The target was a bacterial DUF1330 domain-containing protein.

Target sequence: MSAYLIVEFTVKDPETYRERYAPIAGQTAKQHAGEVIAGNREFLHGDGSLTSGALVRFTDRETALRWYNSPEFQQLIDVRGVAMDARFSLLDGLPMRADDVRQPV

Starting antibody Fv, with heavy (HC) and light (LC) chains each numbered sequentially: VH: EVQLVQSGGDLVQPGGSLRLSCAVSGFTFSRSYMTWVRQAPGRGLEWVSLISTKGTTVYADSVKGRFTISRDNSKNTLYLQMNSLRVEDTAVYYCARMDELGFFSFGLLYWGQGTLVTVSS VL: DIQMTQSPSALSASVGDRVTITCQASQDIDTDLNWYQQKPGKAPKLLIYDASNLHTGVPSRFSGGGSGTDFTFTISSLQPEDIATYYCHQIGNYPETFGQGTKVELK

Predicted starting complex, target first:
Amino acid sequence: MSAYLIVEFTVKDPETYRERYAPIAGQTAKQHAGEVIAGNREFLHGDGSLTSGALVRFTDRETALRWYNSPEFQQLIDVRGVAMDARFSLLDGLPMRADDVRQPV
Amino acid sequence: EVQLVQSGGDLVQPGGSLRLSCAVSGFTFSRSYMTWVRQAPGRGLEWVSLISTKGTTVYADSVKGRFTISRDNSKNTLYLQMNSLRVEDTAVYYCARMDELGFFSFGLLYWGQGTLVTVSS
Amino acid sequence: DIQMTQSPSALSASVGDRVTITCQASQDIDTDLNWYQQKPGKAPKLLIYDASNLHTGVPSRFSGGGSGTDFTFTISSLQPEDIATYYCHQIGNYPETFGQGTKVELK
Repeated sequence: MSAYLIVEFTVKDPETYRERYAPIAGQTAKQHAGEVIAGNREFLHGDGSLTSGALVRFTDRETALRWYNSPEFQQLIDVRGVAMDARFSLLDGLPMRADDVRQPV
Repeated sequence: EVQLVQSGGDLVQPGGSLRLSCAVSGFTFSRSYMTWVRQAPGRGLEWVSLISTKGTTVYADSVKGRFTISRDNSKNTLYLQMNSLRVEDTAVYYCARMDELGFFSFGLLYWGQGTLVTVSS
Repeated sequence: DIQMTQSPSALSASVGDRVTITCQASQDIDTDLNWYQQKPGKAPKLLIYDASNLHTGVPSRFSGGGSGTDFTFTISSLQPEDIATYYCHQIGNYPETFGQGTKVELK
């Protein structure tokens, strides 16, 4: 089953994010088949302290955790803390119900 | 609404100077990378220069030492100072905002309307 | 500096045709490549970022692919409003560079 990473974040330092964090972090996610599938979050209700959001799909939970815990992603902790405030959480995809499956004509 | 409004284009002679302006509104200018891109008549796009949020600048080789990108965050205005102008600098000049797209990707999403610079005897 | 070579320089196609444009980088740029559309007298418009992702509001007939040095841009079924010049743009390395453009004309 696919796994979905919810990233909520606010960029504090755009130059550190653009030049030092995003290129390396993006590369590590792509190396583990992470795919950004949603963004441009509109905040509707609740705690709005993090202003931006993205949804990243991985093949499965194990792959997402292997990426997150990888040495190459974990070594970015200090750079990430300068670049942004962030909250990462991971969800399992739900199985597709048989009566919800649509067939192309 | 994000807007980038350009001015300062003119006809100048070779060896002359000109300053282009790009006045912005609808976003926090001080937190944005800004870019100049030019297009000679009937030709393709050419990246010219970029300025970071902290004032770090990068230039195309074709303009290094002659052009200076700058920003005035108090006036929400981007500038391109062009010195020692050459005929091959004749182009429409665009300012553009660098946007973060998705989570790790970047691109030039918002562009000014363009301003023509003609360098001719 | 990274050279971006687009092919072809121009093409003519009919409405409904599949159009393919290629872009080759002189060195590995991973997926740090965007595609822009430009109509005469207008500023360029971002269509595709990170090689394959459609920007919000871009019709699904546009697609992109590739990584490393070889990239493709496809219009699956050409429409009259797609007559324009298309540019690839590498954004991962300074100086940033564009391809020379591909003019798409109606046959």

All structures and binding effects were computed rather than measured.

Round 1 tested HC Thr53→Ile + HC Phe106→Leu, predicted to be strongly affinity-reducing relative to the starting design, the first incumbent. HC Thr53 had rested against target Pro14, and HC Phe106 against target Tyr17, Arg18 and Ala22. The variant could not be placed reliably, so neither replacement could be blamed individually.

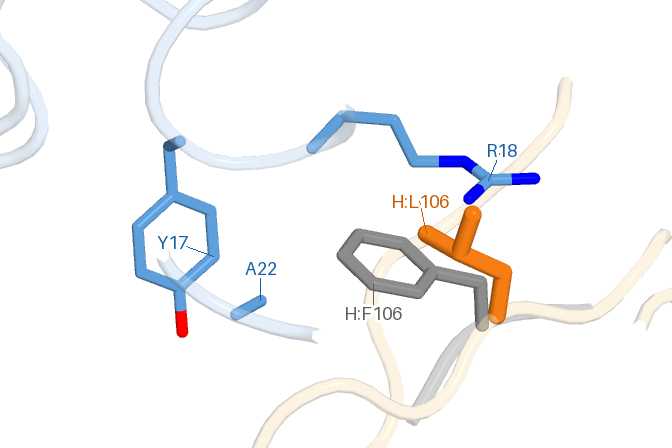
HC Phe106→Leu laid onto the earlier design's pose, with the old side chain gray, the new one orange, and target Tyr17, Arg18 and Ala22 blue. In every panel, a dashed line is a polar contact in that particular model; the description keeps to bonds found in a majority of the models.

In round 2, modelling suggested that HC Arg31→Val + HC Ser52→Arg + HC Phe104→Ile greatly hindered recognition. HC Arg31 had hydrogen-bonded to the backbone of target Val11 and Lys12, and HC Ser52 to target Glu15, while HC Phe104 had covered target Ala22, Ala25 and Gly26. No dependable binding geometry emerged to show which change mattered.

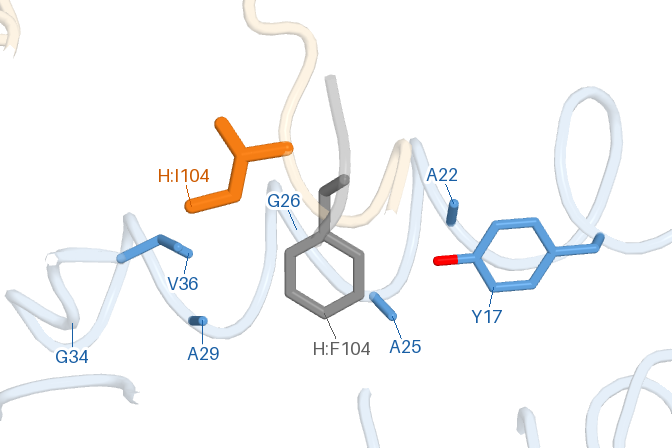
HC Phe104→Ile beside target Ala22, Ala25, Gly26, Ala29 and Val36.

The round 3 binder, bearing HC Glu100→Ile + LC Asn53→Arg, was predicted to engage the target more tightly than the incumbent. HC Ile100 kept the glutamate's contact with target Tyr17 and added Val11, plausibly suiting this nonpolar patch better than a carboxylate. LC position 53, previously without a stable partner, gained a salt bridge to target Glu35 and a hydrogen bond to the target Val36 backbone. Both replacements were carried forward.

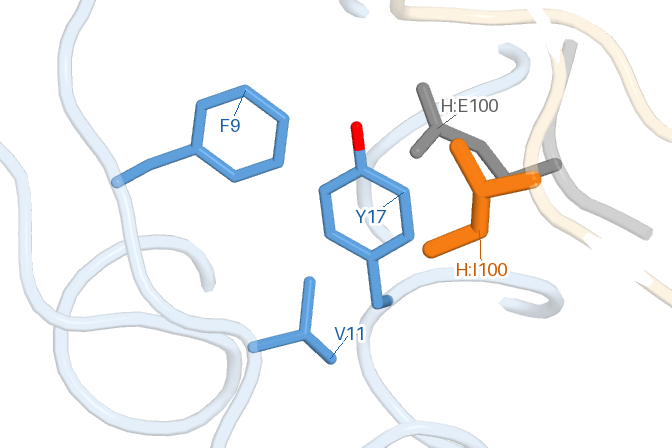
HC Glu100→Ile beside target Phe9, Val11 and Tyr17.

The round 4 mutant was HC Tyr33→Phe + HC Ser52→Ala + HC Gly102→Arg; its predicted classification was strongly affinity-reducing. It lacked the hydroxyls through which HC Tyr33 and HC Ser52 had bonded to target Glu19 and Glu15, respectively, and added bulk near target Val36 and Gly39. Either effect might have hurt, but the modelled complex was too uncertain to tell.

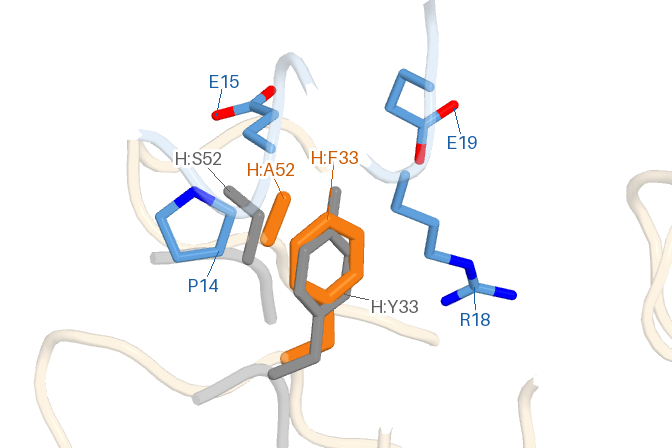
HC Tyr33→Phe + HC Ser52→Ala beside target Pro14, Glu15, Arg18 and Glu19.

In round 5, the model suggested that HC Ser52→Gln + HC Phe103→Leu left recognition about the same. The hydrogen bond from HC position 52 moved from target Glu15 to Glu19. HC Leu103 retained the phenylalanine's packing against target Val7, Phe9, Val36 and Ala54 but lost Met84. Gains and losses may have cancelled, and the incumbent stayed.

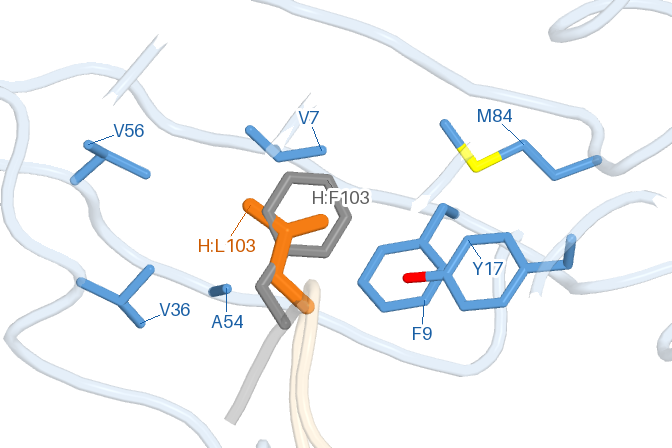
HC Phe103→Leu among target Val7, Phe9, Tyr17, Val36, Ala54 and Met84.

With HC Ser52→Lys + HC Met98→Glu, the round 6 binder was expected to bind more tightly than the incumbent. HC Lys52 traded the serine's hydrogen bond to target Glu15 for a salt bridge to Glu19. HC Glu98 lay against target Arg18, as methionine had, and also paired with its charge. Charge complementarity along this helix probably explained the gain, and the variant became the incumbent.

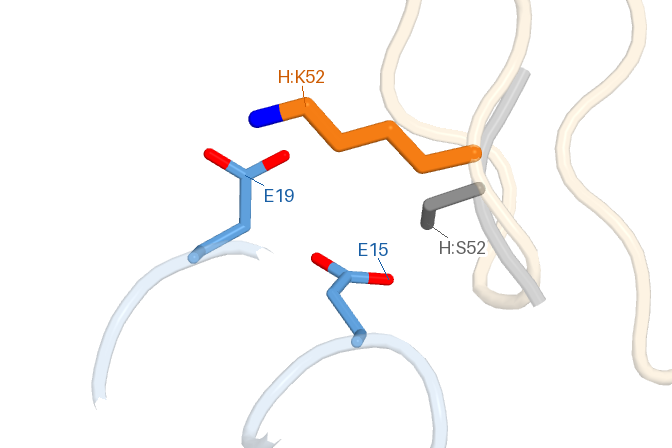
HC Ser52→Lys beside target Glu15 and Glu19.

Round 7 introduced HC Tyr33→Arg + HC Phe104→Val, classified computationally as strongly affinity-reducing. HC Arg33 formed a salt bridge with target Glu15, but lost the tyrosine's bond to Glu19 and brought positive charge close to target Arg18. HC Val104 reached only target Ala22, giving up Ala25, Gly26 and Val36. Repulsion and lost packing were both plausible causes.

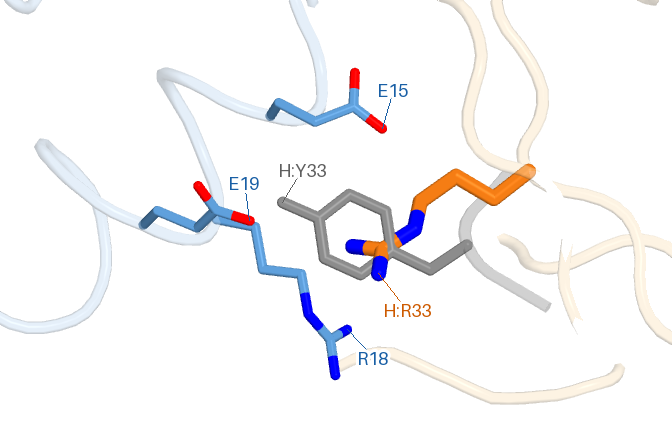
HC Tyr33→Arg beside target Glu15, Arg18 and Glu19.

In round 8, modelling indicated that HC Phe106→Met + LC Ile91→Asp severely impaired recognition. Methionine kept none of the ring's steady contacts with target Tyr17, Arg18 and Ala22. LC Asp91 only grazed target Arg18, to which the isoleucine backbone had hydrogen-bonded. The binder also shifted on the target, suggesting that these contacts had helped to seat it.

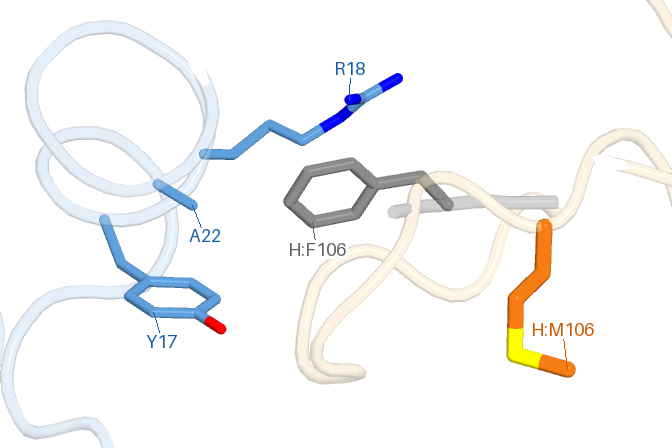
HC Phe106→Met beside target Tyr17, Arg18 and Ala22.

The round 9 binder, carrying HC Leu101→Arg + HC Gly102→Asn, was predicted to bind far less tightly than the incumbent. HC position 101 had no stable target contact before or after. HC Asn102 pressed against target Val36, which glycine had only brushed, while HC Phe103 lost that contact. These small changes did not readily explain so large a decline, although the loop may have needed glycine's flexibility.

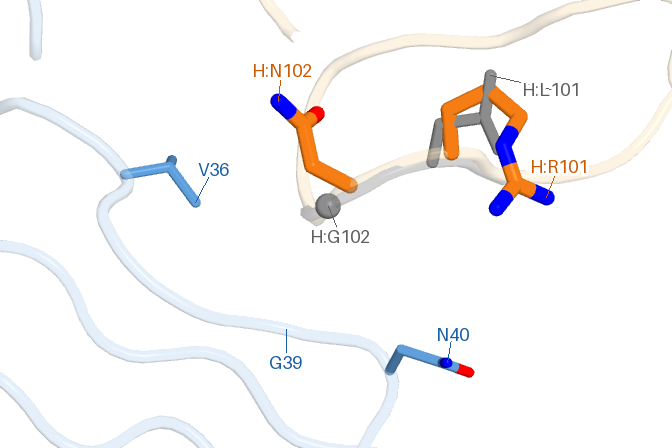
HC Leu101→Arg + HC Gly102→Asn near target Val36, Gly39 and Asn40.

The round 10 mutant was HC Tyr33→Val + LC Asp30→Ser; its predicted classification was affinity-reducing. Tyrosine had spanned target Glu15, Arg18 and Glu19, whereas valine scarcely reached target Pro14 and Glu15. LC Ser30 lost the aspartate's salt bridge to target Lys30. Either loss could have contributed.

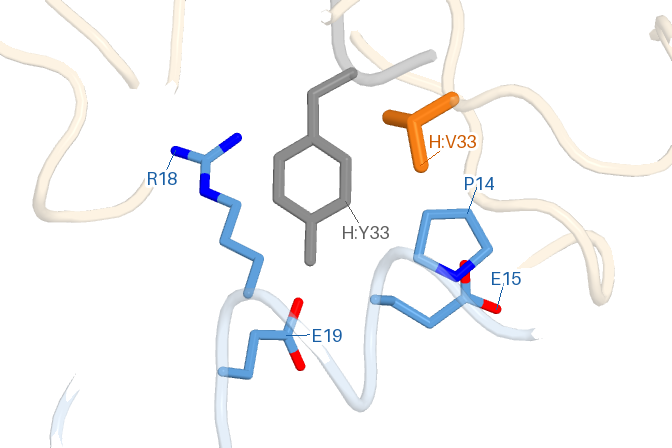
HC Tyr33→Val beside target Pro14, Glu15, Arg18 and Glu19.

In round 11, the model suggested that HC Tyr33→Arg + HC Phe106→Gly greatly hindered recognition. HC Arg33 now formed salt bridges with target Glu15 and Glu19, but again lay near target Arg18. HC Gly106 had no side chain to replace the ring's packing. The new ion pairs apparently could not offset these costs.

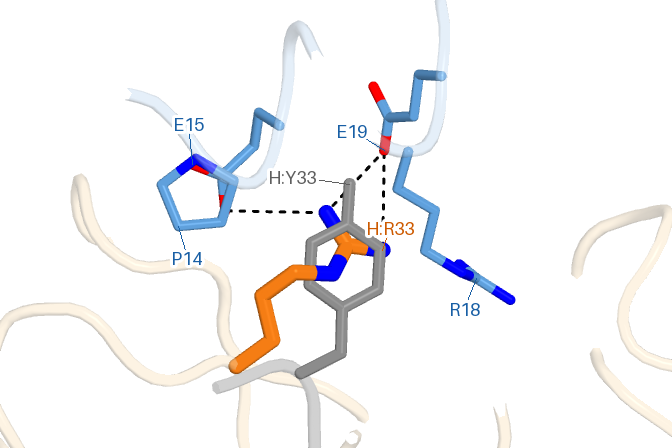
HC Tyr33→Arg with target Pro14, Glu15, Arg18 and Glu19.

Bearing HC Thr53→Val + HC Phe106→His, the round 12 binder was expected to engage less tightly than the incumbent. Valine lacked the hydroxyl that had bonded to target Glu15 and only skimmed target Pro14. HC His106 hydrogen-bonded to target Arg18 but no longer packed against Tyr17 or Ala22, suggesting that a polar ring was an incomplete substitute.

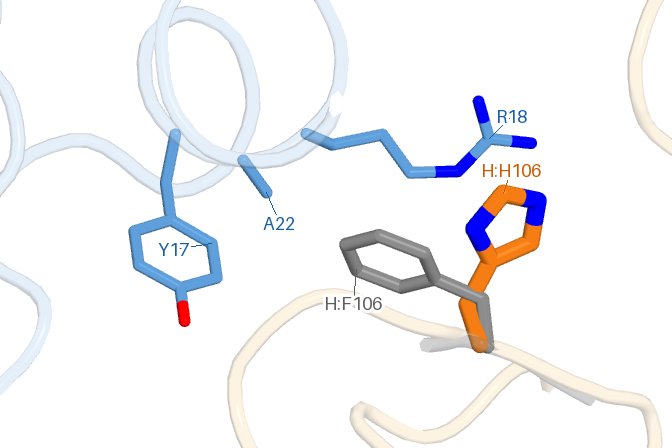
HC Phe106→His beside target Tyr17, Arg18 and Ala22.

Round 13 examined HC Thr56→Ser + LC Thr31→Arg, predicted to be affinity-reducing. HC position 56 remained at the margin of target Glu15. LC Thr31 had hydrogen-bonded to target Lys30, whereas arginine set a like charge against it, making this the likelier cause.

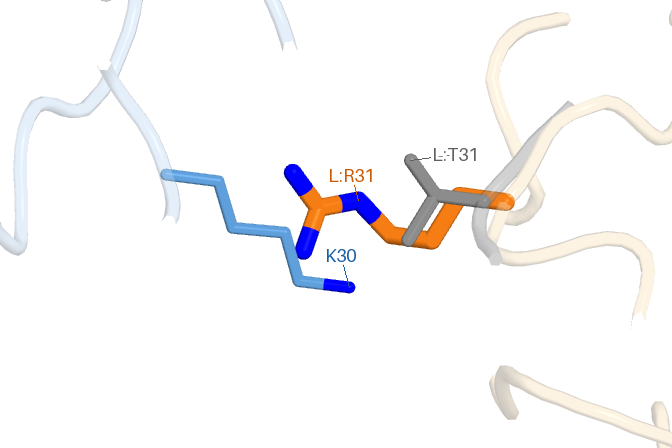
LC Thr31→Arg beside target Lys30.

In round 14, modelling indicated that HC Tyr33→Gly + HC Thr56→Ser + HC Ile100→Phe severely impaired recognition. Glycine removed the tyrosine that had covered target Glu15, Arg18 and Glu19, and phenylalanine may have crowded target Tyr17; HC Thr56 had been peripheral. Without a trustworthy placement of the variant, these explanations remained tentative.

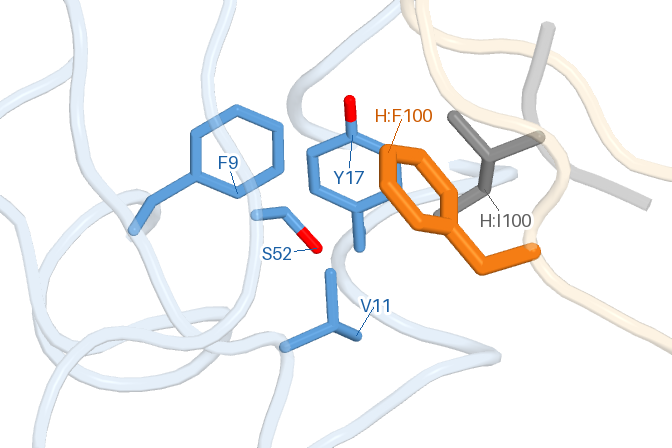
HC Ile100→Phe among the target's Phe9, Val11, Tyr17 and Ser52.

The round 15 binder, bearing LC Asp30→Trp + LC Arg53→Lys + LC Glu96→Gln, was predicted to engage more tightly than the incumbent. LC Trp30 exchanged the salt bridge to target Lys30 for packing against Gln27 and Gln31. LC Arg53 had by then retained only marginal contacts; lysine lay against target Val36, though near the like charge of target Lys30. LC position 96 grazed target Arg18 before and after. The added packing may have outweighed the electrostatic costs, and all three replacements were kept.

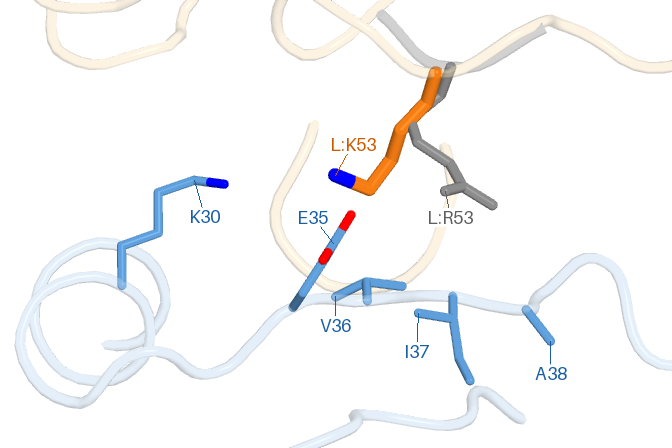
LC Arg53→Lys beside target Lys30, Glu35, Val36 and Ile37.

The round 15 design was the best overall and was predicted to bind far better than the start. It carried HC Ser52→Lys + HC Met98→Glu + HC Glu100→Ile + LC Asp30→Trp + LC Asn53→Lys + LC Glu96→Gln.

Final sequence: VH: EVQLVQSGGDLVQPGGSLRLSCAVSGFTFSRSYMTWVRQAPGRGLEWVSLIKTKGTTVYADSVKGRFTISRDNSKNTLYLQMNSLRVEDTAVYYCAREDILGFFSFGLLYWGQGTLVTVSS VL: DIQMTQSPSALSASVGDRVTITCQASQDIWTDLNWYQQKPGKAPKLLIYDASKLHTGVPSRFSGGGSGTDFTFTISSLQPEDIATYYCHQIGNYPQTFGQGTKVELK

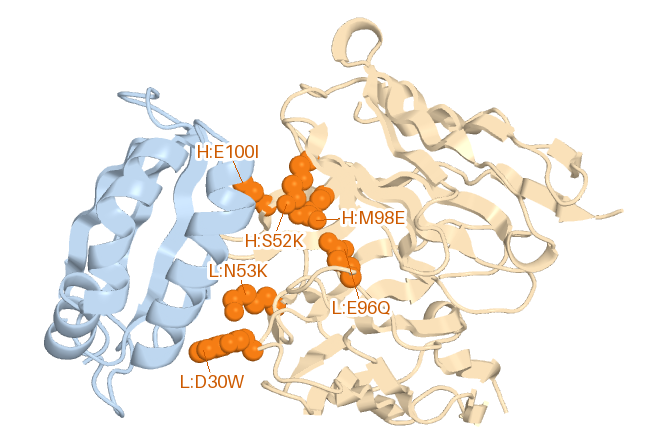
The whole final complex, with the target pale blue, the binder pale orange and side chains differing from the start as orange spheres.

Overall, the predictions favored an aromatic core in the third HC binding loop. HC Phe103 lay against target Val7, Phe9, Tyr17, Ala54, Met84 and Phe88, HC Phe104 over the small helical residues from target Ala22 to Ala29, and HC Phe106 across target Tyr17, Arg18 and Ala22, with nonpolar HC Ile100 also meeting target Tyr17. Around this core they favored complementary charges: HC Lys52 for target Glu19, HC Glu98 for target Arg18, and the unchanged HC Lys54 and LC Asp50 for target Asp13 and Lys30. The preferred design also kept hydrogen-bonding side chains at HC Arg31, HC Tyr33, HC Thr53 and LC Thr31, and placed a large aromatic at LC position 30.

The predictions disfavored variants that replaced HC Tyr33, shrank HC Phe104 or HC Phe106, enlarged HC Gly102, or exchanged a hydrogen bond for an arginine beside target Arg18 or Lys30, although LC Lys53 was tolerated near the latter. Because every round combined replacements, these preferences were inferences about individual positions rather than isolated effects.